Student: The target is an ACT domain-containing protein from Pseudomonadota.

Target sequence: MSDCASFTVARFTVLAEAYPGLLSRVLEPFAKRDLTPDRLRAQREGEYLRVEIGLDAMPVEMLHLVAGNLGQIVGVLRVEAMEGRHIRLAA

Starting minibinder: MVVERREIRVGNLRIIFELDEDGELTIRFYNKKGELLVEVPRPTPLTVDDFLFLVRMFGKKNR

Modelled complex:
């Protein structure tokens, strides 16, 4: 792994069913890659939970990998990943 | 209506719990500078393991 590190400010938005353990599952893709989120905000929207996860120094090459991991979590309906440049990912 | 509010410190985190009359819990983590790092609104189903994971992830210092 050479100098592949371009970093960006990133925000992942996960819309999911609100169930016990969801937040741990959402955080696992970050923990497994040694990424430390800077902020997490969950917001209840009816029976769903909107979880926003912010990183100030997200490796650009990992962004789509994490978005893919988030989309595989049981109960996740939608994943959006945004960086300094606009990017959209459908779940 | 909040019926109980409790604050604890875990390392560099200030963690505030607010319990409402329906038994729903809101949790907020603040850093030493008073910046809000984590907000988990009521009602959110949260396990002890979820909480501990949040503390571990957001209580880290630069390493």
């Amino acid at each position: 792994m050479s100098d592949c590190a371009s970093f960006t400010v990133a925000r992942f938005t996960v819309l999911a069913e609100a169930y016990p353990g969801l937040l741990s599952r959402v955080l696992e893709p970050f923990a497994k890659r040694d990424l430390t989120p800077d902020r997490l905000r969950a917001q209840r929207e009816g029976e769903y939970l909107r979880v926003e996860i912010g990183l100030d120094a997200m490796p650009v090459e990992m962004l789509h990998l994490v978005a893919g991991n988030l989309g595989q979590i049981v109960g996740v309906l939608r994943v959006e990943a945004m960086e300094g440049r606009h990017i959209r990912l459908a779940a | 209506m909040v019926v109980e509010r409790r604050e604890i410190r875990v390392g560099n985190l200030r963690i505030i719990f607010e319990l409402d009359e329906d038994g729903e819990l809101t949790i907020r983590f603040y850093n030493k500078k008073g910046e809000l790092l984590v907000e988990v609104p009521r009602p959110t189903p949260l396990t002890v393991d979820d909480f501990l994971f949040l503390v571990r992830m957001f209580g880290k210092k630069n390493r």

Every structure and binding effect here is computed, not measured.

The first mutant is P45L/M57D. Binder Pro45, in a loop, touches target Ala18, Tyr19 and Pro20, while the binder's helical Met57 meets target Leu27, Ala31 and Pro37. Before I order it, does it hurt binding?

Tutor: Yes, predicted binding suffers badly. No reliable complex emerges. Loosening the loop or burying a charge could each be responsible.

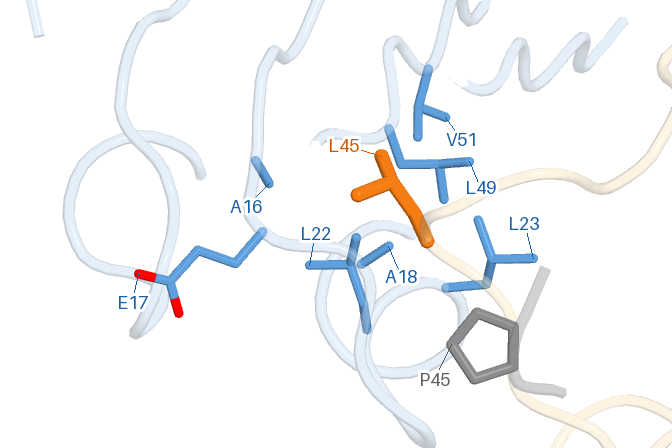
P45L overlaid on the earlier pose, with the old side chain gray, the new one orange, and target residues including Ala18, Leu22 and Leu49 blue. Each close-up shows one of several predicted models, with close polar atoms joined by dashes; the description keeps to bonds found in a majority of the models.

Student: Binder Val40, on strand 4, grazes target Ala42. What does V40R do to binding?

Tutor: Decline, and a steep one in the prediction. There is no dependable pose, perhaps because a long, charged side chain fits poorly beside nonpolar residues.

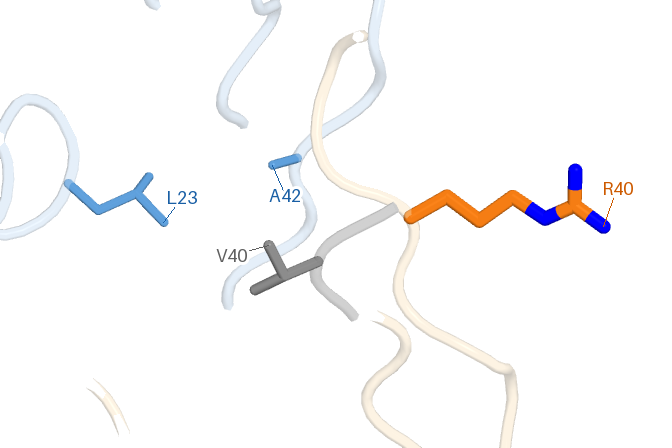
V40R overlaid on the earlier pose, beside target Leu23 and Ala42.

Student: Does M57F, changing the methionine against target Leu27, Ala31 and Pro37, make the binder stickier?

Tutor: No, it is predicted to be far less sticky. Its placement becomes uncertain; a rigid ring may not settle where flexible methionine does.

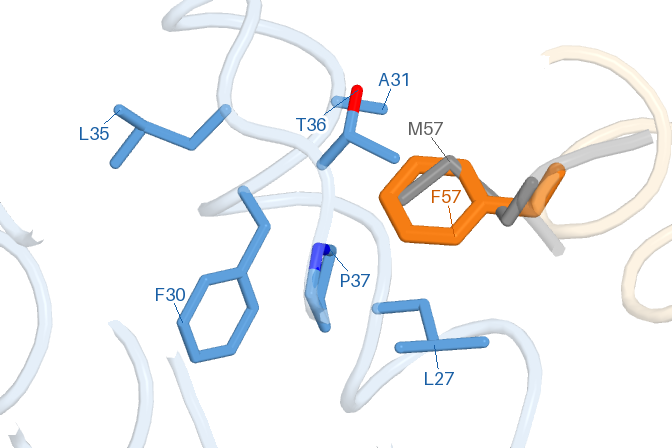
M57F among target Leu27, Ala31 and Pro37.

Student: Binder Glu39 pairs its backbone with target Leu40 and Ala42 and forms a salt bridge with target Arg41. The binder's helical Phe58 covers target Pro37 through Leu40. Would E39Y/F58Y bind any differently?

Tutor: Yes, more weakly in the model. Binder Tyr39 keeps the pairing but only leans on the arginine. Binder Tyr58 shifts to target Thr36 and Pro37, hydrogen bonding to the proline's backbone. Binder positions 54 and 58 both lose target Leu40, which may explain the drop.

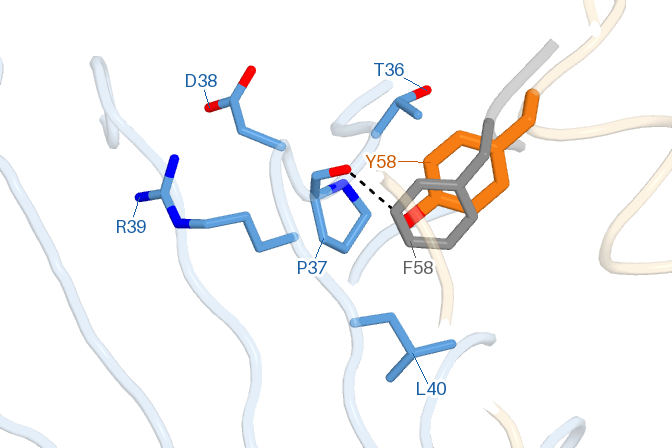
F58Y beside target Thr36 through Leu40.

Student: Binder Pro41, on strand 4, rests against target Ala42. Before I order P41W, does it hurt binding?

Tutor: No, it is predicted to help, and becomes the current lead. The tryptophan forms backbone hydrogen bonds with target Ala42 and Arg44 and touches target Gln43. Proline lacks a backbone NH, so replacing it probably lets the strand pairing extend.

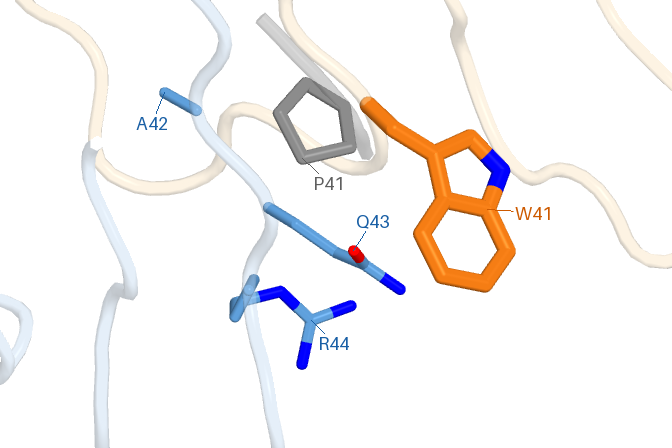
P41W alongside target Ala42, Gln43 and Arg44.

Student: W41Y/M57Y changes that tryptophan and the methionine facing target Leu27, Ala31 and Pro37. A verdict on the effect?

Tutor: Decline, predicted to be large. Binder Tyr41 keeps the same contacts, and binder Tyr57 adds hydrogen bonds to the backbone of target Ala31 and Leu35. However, binder Leu54 loses target Leu27 and Leu40, and binder Asp50 loses target Leu23, suggesting a less snug helix.

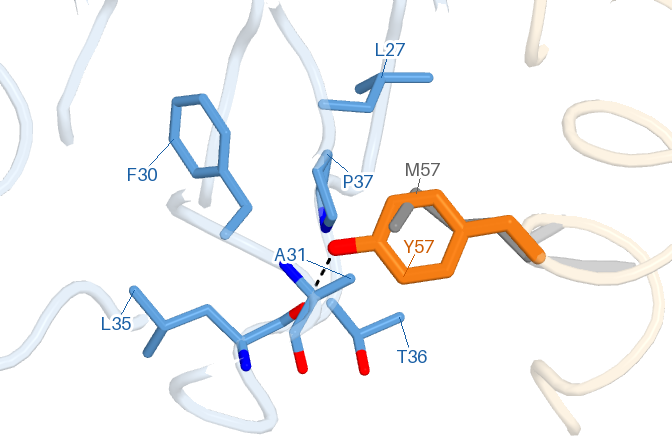
M57Y among target Leu27, Ala31, Leu35 and Pro37.

Student: Binder Asp50 hydrogen bonds to target Gly21 and Ser24, and binder Leu54 nestles against target Leu27 and Leu40. Is D50L/L54K stickier?

Tutor: No, far less sticky by prediction, with no convincing bound arrangement. It removes a hydrogen-bonding group and puts charge against leucines, and either could be costly.

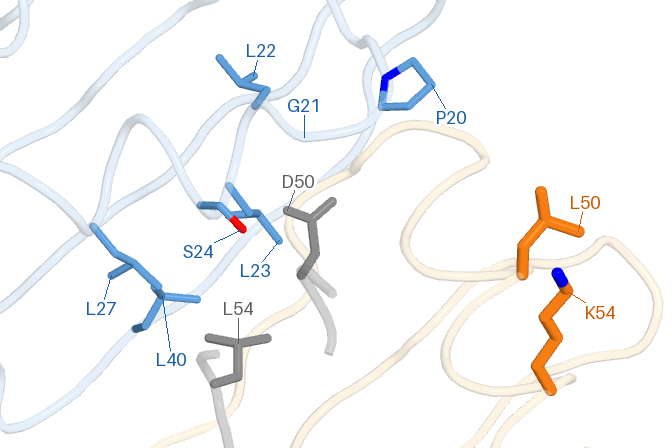
D50L/L54K overlaid on the earlier pose, near target Gly21, Ser24, Leu27 and Leu40.

Student: Binder Leu37 pairs with target Leu40, backbone to backbone. Would L37I bind differently from the current lead?

Tutor: No, essentially no differently in the model, so it is not kept. The pairing persists, presumably because either side chain permits it.

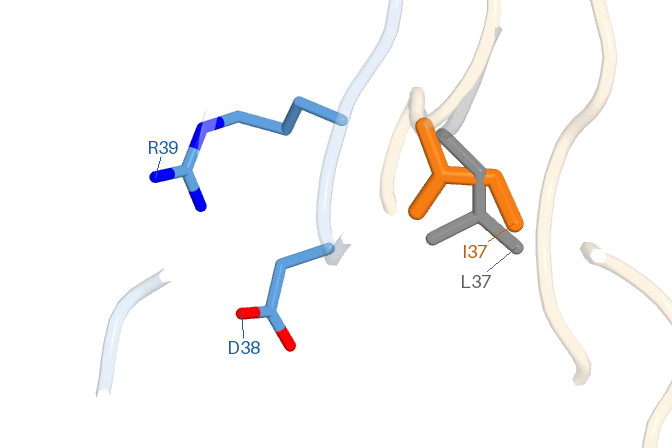
L37I near target Asp38 and Arg39.

Student: L54F replaces the helix leucine touching target Leu27 and Leu40. Before it goes on the order sheet, does it hurt?

Tutor: Yes, predicted binding suffers greatly, and no trustworthy pose remains. Both residues are hydrophobic, so size or shape is the likely problem.

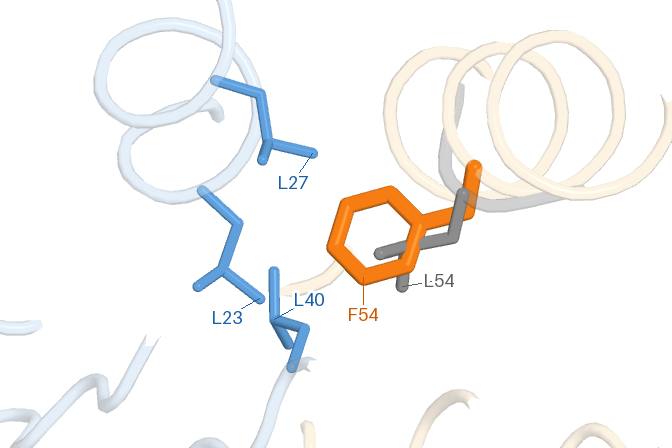
L54F facing target Leu23, Leu27 and Leu40.

Student: W41R/M57Y revisits the tryptophan beside target Gln43 and the methionine beside target Ala31. The consequence?

Tutor: None to speak of is predicted, so the current lead stays. Both positions make the same contacts as in W41Y/M57Y, and some contacts with target Leu23 and Leu27 disappear again. Those mutants differ only at binder position 41, so that side chain matters, though the contacts do not clearly show why.

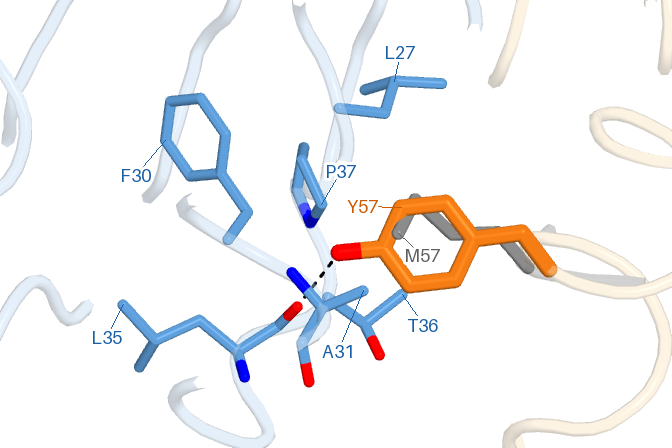
M57Y near target Phe30, Ala31 and Leu35.

Student: Binder Trp41 lies along target Ala42 to Arg44, while the binder's helical Arg56 has no lasting target contact. Does W41L/R56S make it stickier?

Tutor: Yes, stickier by prediction, and both swaps enter the current lead. The leucine preserves the tryptophan's contacts, the serine stays clear of the target, and binder Arg42 gains a hydrogen bond to the backbone of target Arg44. A ring seems unnecessary here, but neither swap can take sole credit.

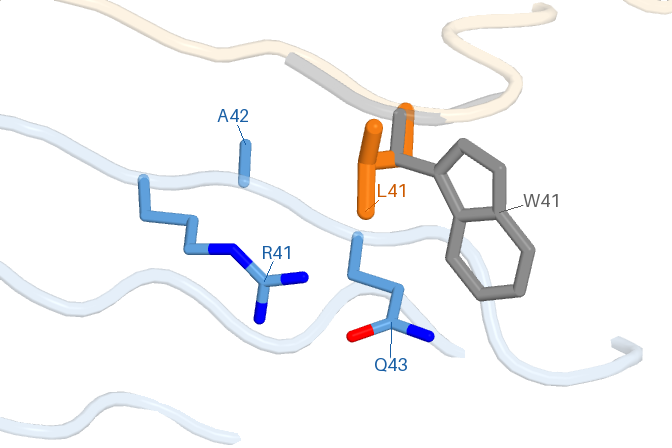
W41L alongside target Arg41, Ala42 and Gln43.

Student: Binder Phe29, on strand 3, makes no consistent target contact, and binder Val40 now rests on target Ala42. Would F29I/V40L bind differently?

Tutor: Yes, more strongly in the model, making this the current lead. Binder Leu40 only brushes target Leu23, Leu40 and Ala42. Binder Met57 and Lys61 gain contacts with target Thr36, although binder Arg42 loses its new bond and binder Leu46 leaves target Leu23. The pair may subtly reseat the helix.

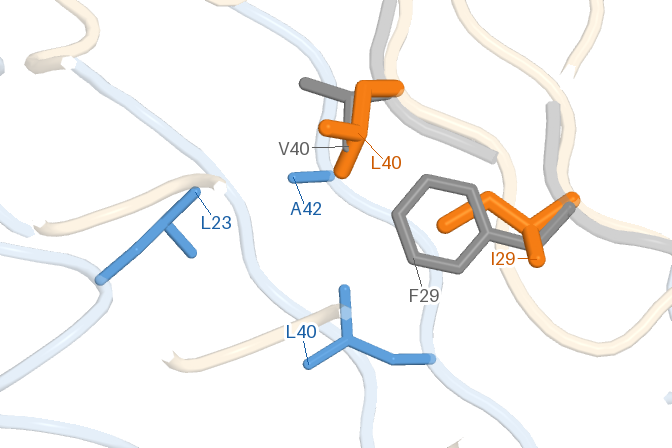
F29I/V40L with target Leu23, Leu40 and Ala42.

Student: The binder's helical Asp49 skims target Ser24. Before I order D49Y, does it hurt binding?

Tutor: No, it is predicted to be essentially neutral, and is not carried forward. Tyrosine lies more fully against that serine, but this contact apparently adds little.

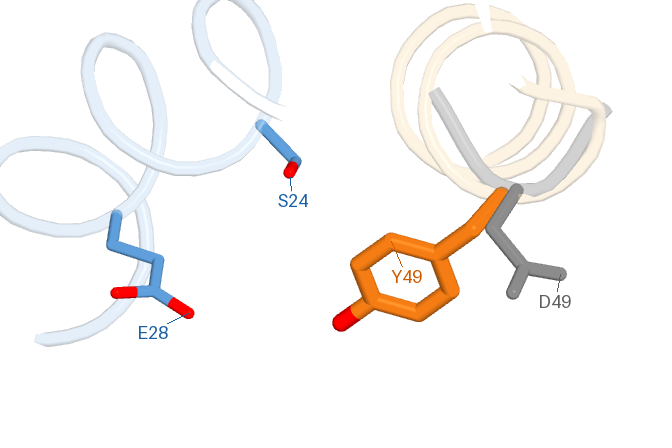
D49Y near target Ser24 and Glu28.

Student: Binder Glu24, on strand 3, forms a salt bridge with target Arg44. The binder's helical Phe53 spans target Ser24, Leu27, Glu28 and Ala31. A verdict on E24I/F53Y?

Tutor: Decline, a large one as computed. The salt bridge vanishes, and the tyrosine hydrogen bonds to target Glu28 but leaves target Ala31. Either loss could matter.

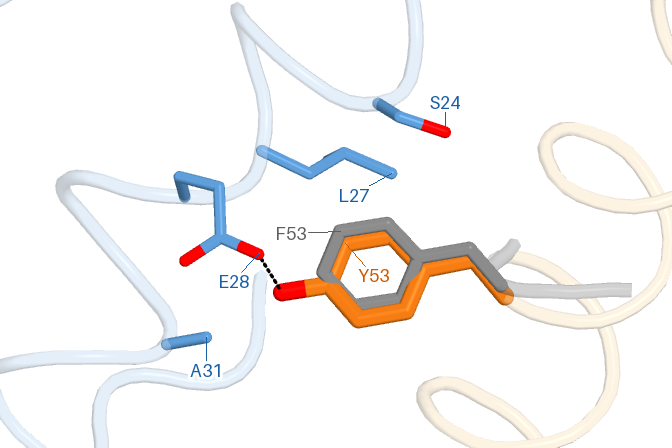
F53Y against target Ser24, Leu27, Glu28 and Ala31.

Student: Binder Glu39 still has its strand pairing and its salt bridge to target Arg41. Is E39A stickier?

Tutor: No, about equally sticky in the prediction, so glutamate stays. The backbone bonds survive without the salt bridge, suggesting the bridge is dispensable.

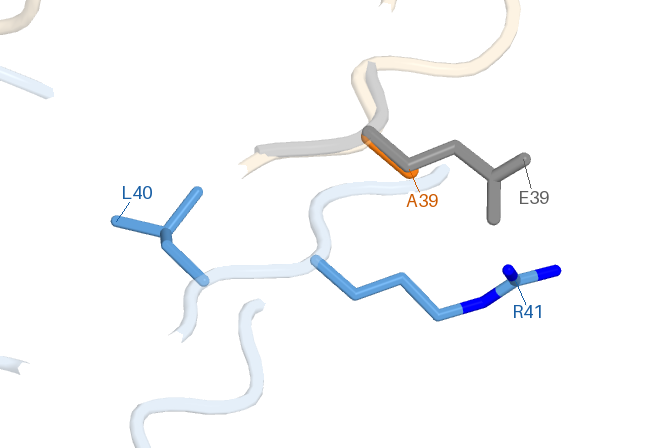
E39A beside target Leu40 and Arg41.

Student: The binder's loop residue Arg42 touches and hydrogen bonds to target Arg44, and binder Phe53 lies along the target helix. Would R42W/F53Y bind differently?

Tutor: Yes, far more weakly in the model. The tryptophan meets target Gln43 instead, binder Glu24 loses its salt bridge, and the tyrosine retains only target Ser24 and Leu27. Both F53Y mutants lose that bridge, so the tyrosine cannot be blamed alone.

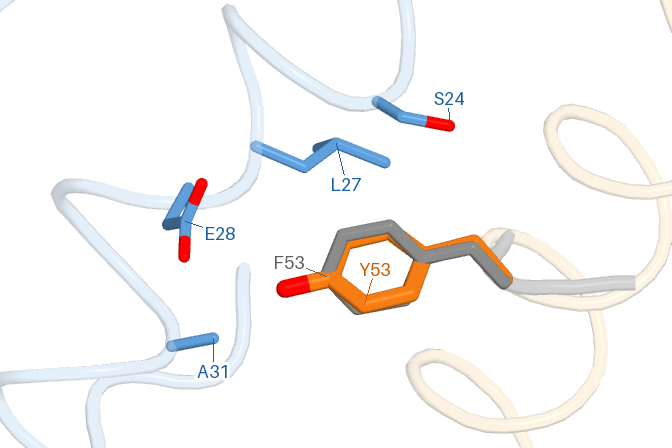
F53Y with target Ser24, Leu27, Glu28 and Ala31.

Student: The binder's loop residue Leu36 grazes target Arg39, and binder Phe58 covers target Pro37, Arg39 and Leu40. Before I order L36V/F58Q, does it hurt?

Tutor: Yes, predicted binding suffers. The valine's contact remains marginal, the glutamine only hydrogen bonds to the backbone of target Pro37, and binder Met57 loses target Phe30 and Pro37. A polar bond probably cannot replace that nonpolar coverage.

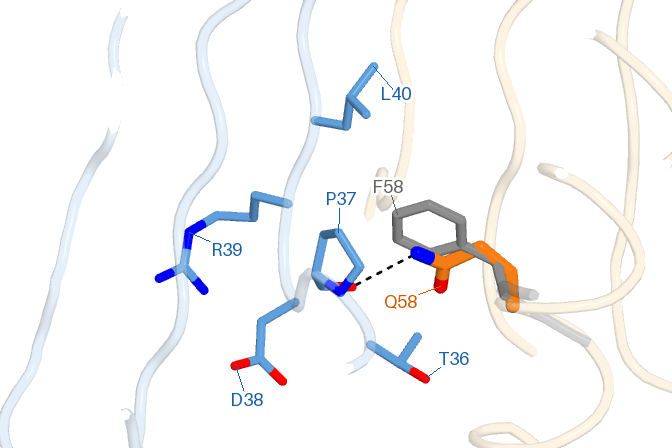
F58Q beside target Thr36 through Leu40.

Student: Which design comes out best overall?

Tutor: The one carrying F29I/V40L/P41L/R56S, predicted to bind far better than the start.

Its sequence: MVVERREIRVGNLRIIFELDEDGELTIRIYNKKGELLVELLRPTPLTVDDFLFLVSMFGKKNR

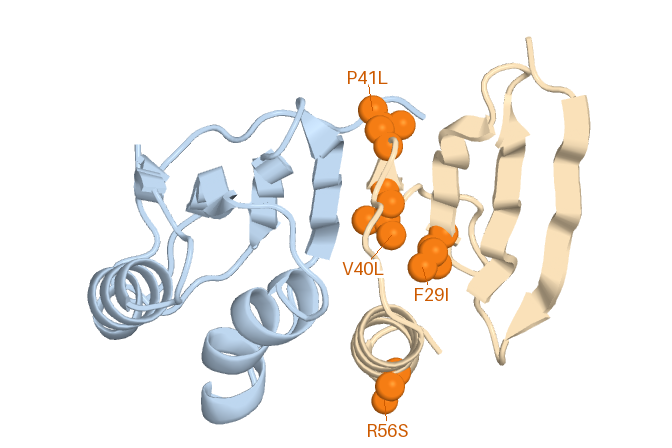
The final complex, with the target pale blue, the binder pale orange, and side chains differing from the start as orange spheres.

Student: What does this target want from a binder?

Tutor: The predictions favor a strand whose positions 37, 39 and 41 pair with the backbone of target Leu40, Ala42 and Arg44. The first two tolerate some change, while the third suits leucine or tryptophan better than proline. Binder position 40 favors valine or leucine over arginine.

On the binder's helix, they favor Asp50 for hydrogen bonds to target Gly21 and Ser24. Nonpolar binder Phe53, Leu54, Met57 and Phe58 cover the patch around target Leu27, Ala31, Pro37 and Leu40. Avoid phenylalanine at binder positions 54 and 57. Evidence from paired swaps is less certain, but argues against adding polar groups to that face, and for keeping binder Pro45 against the target loop and binder Glu24 and Arg42 beside target Arg44.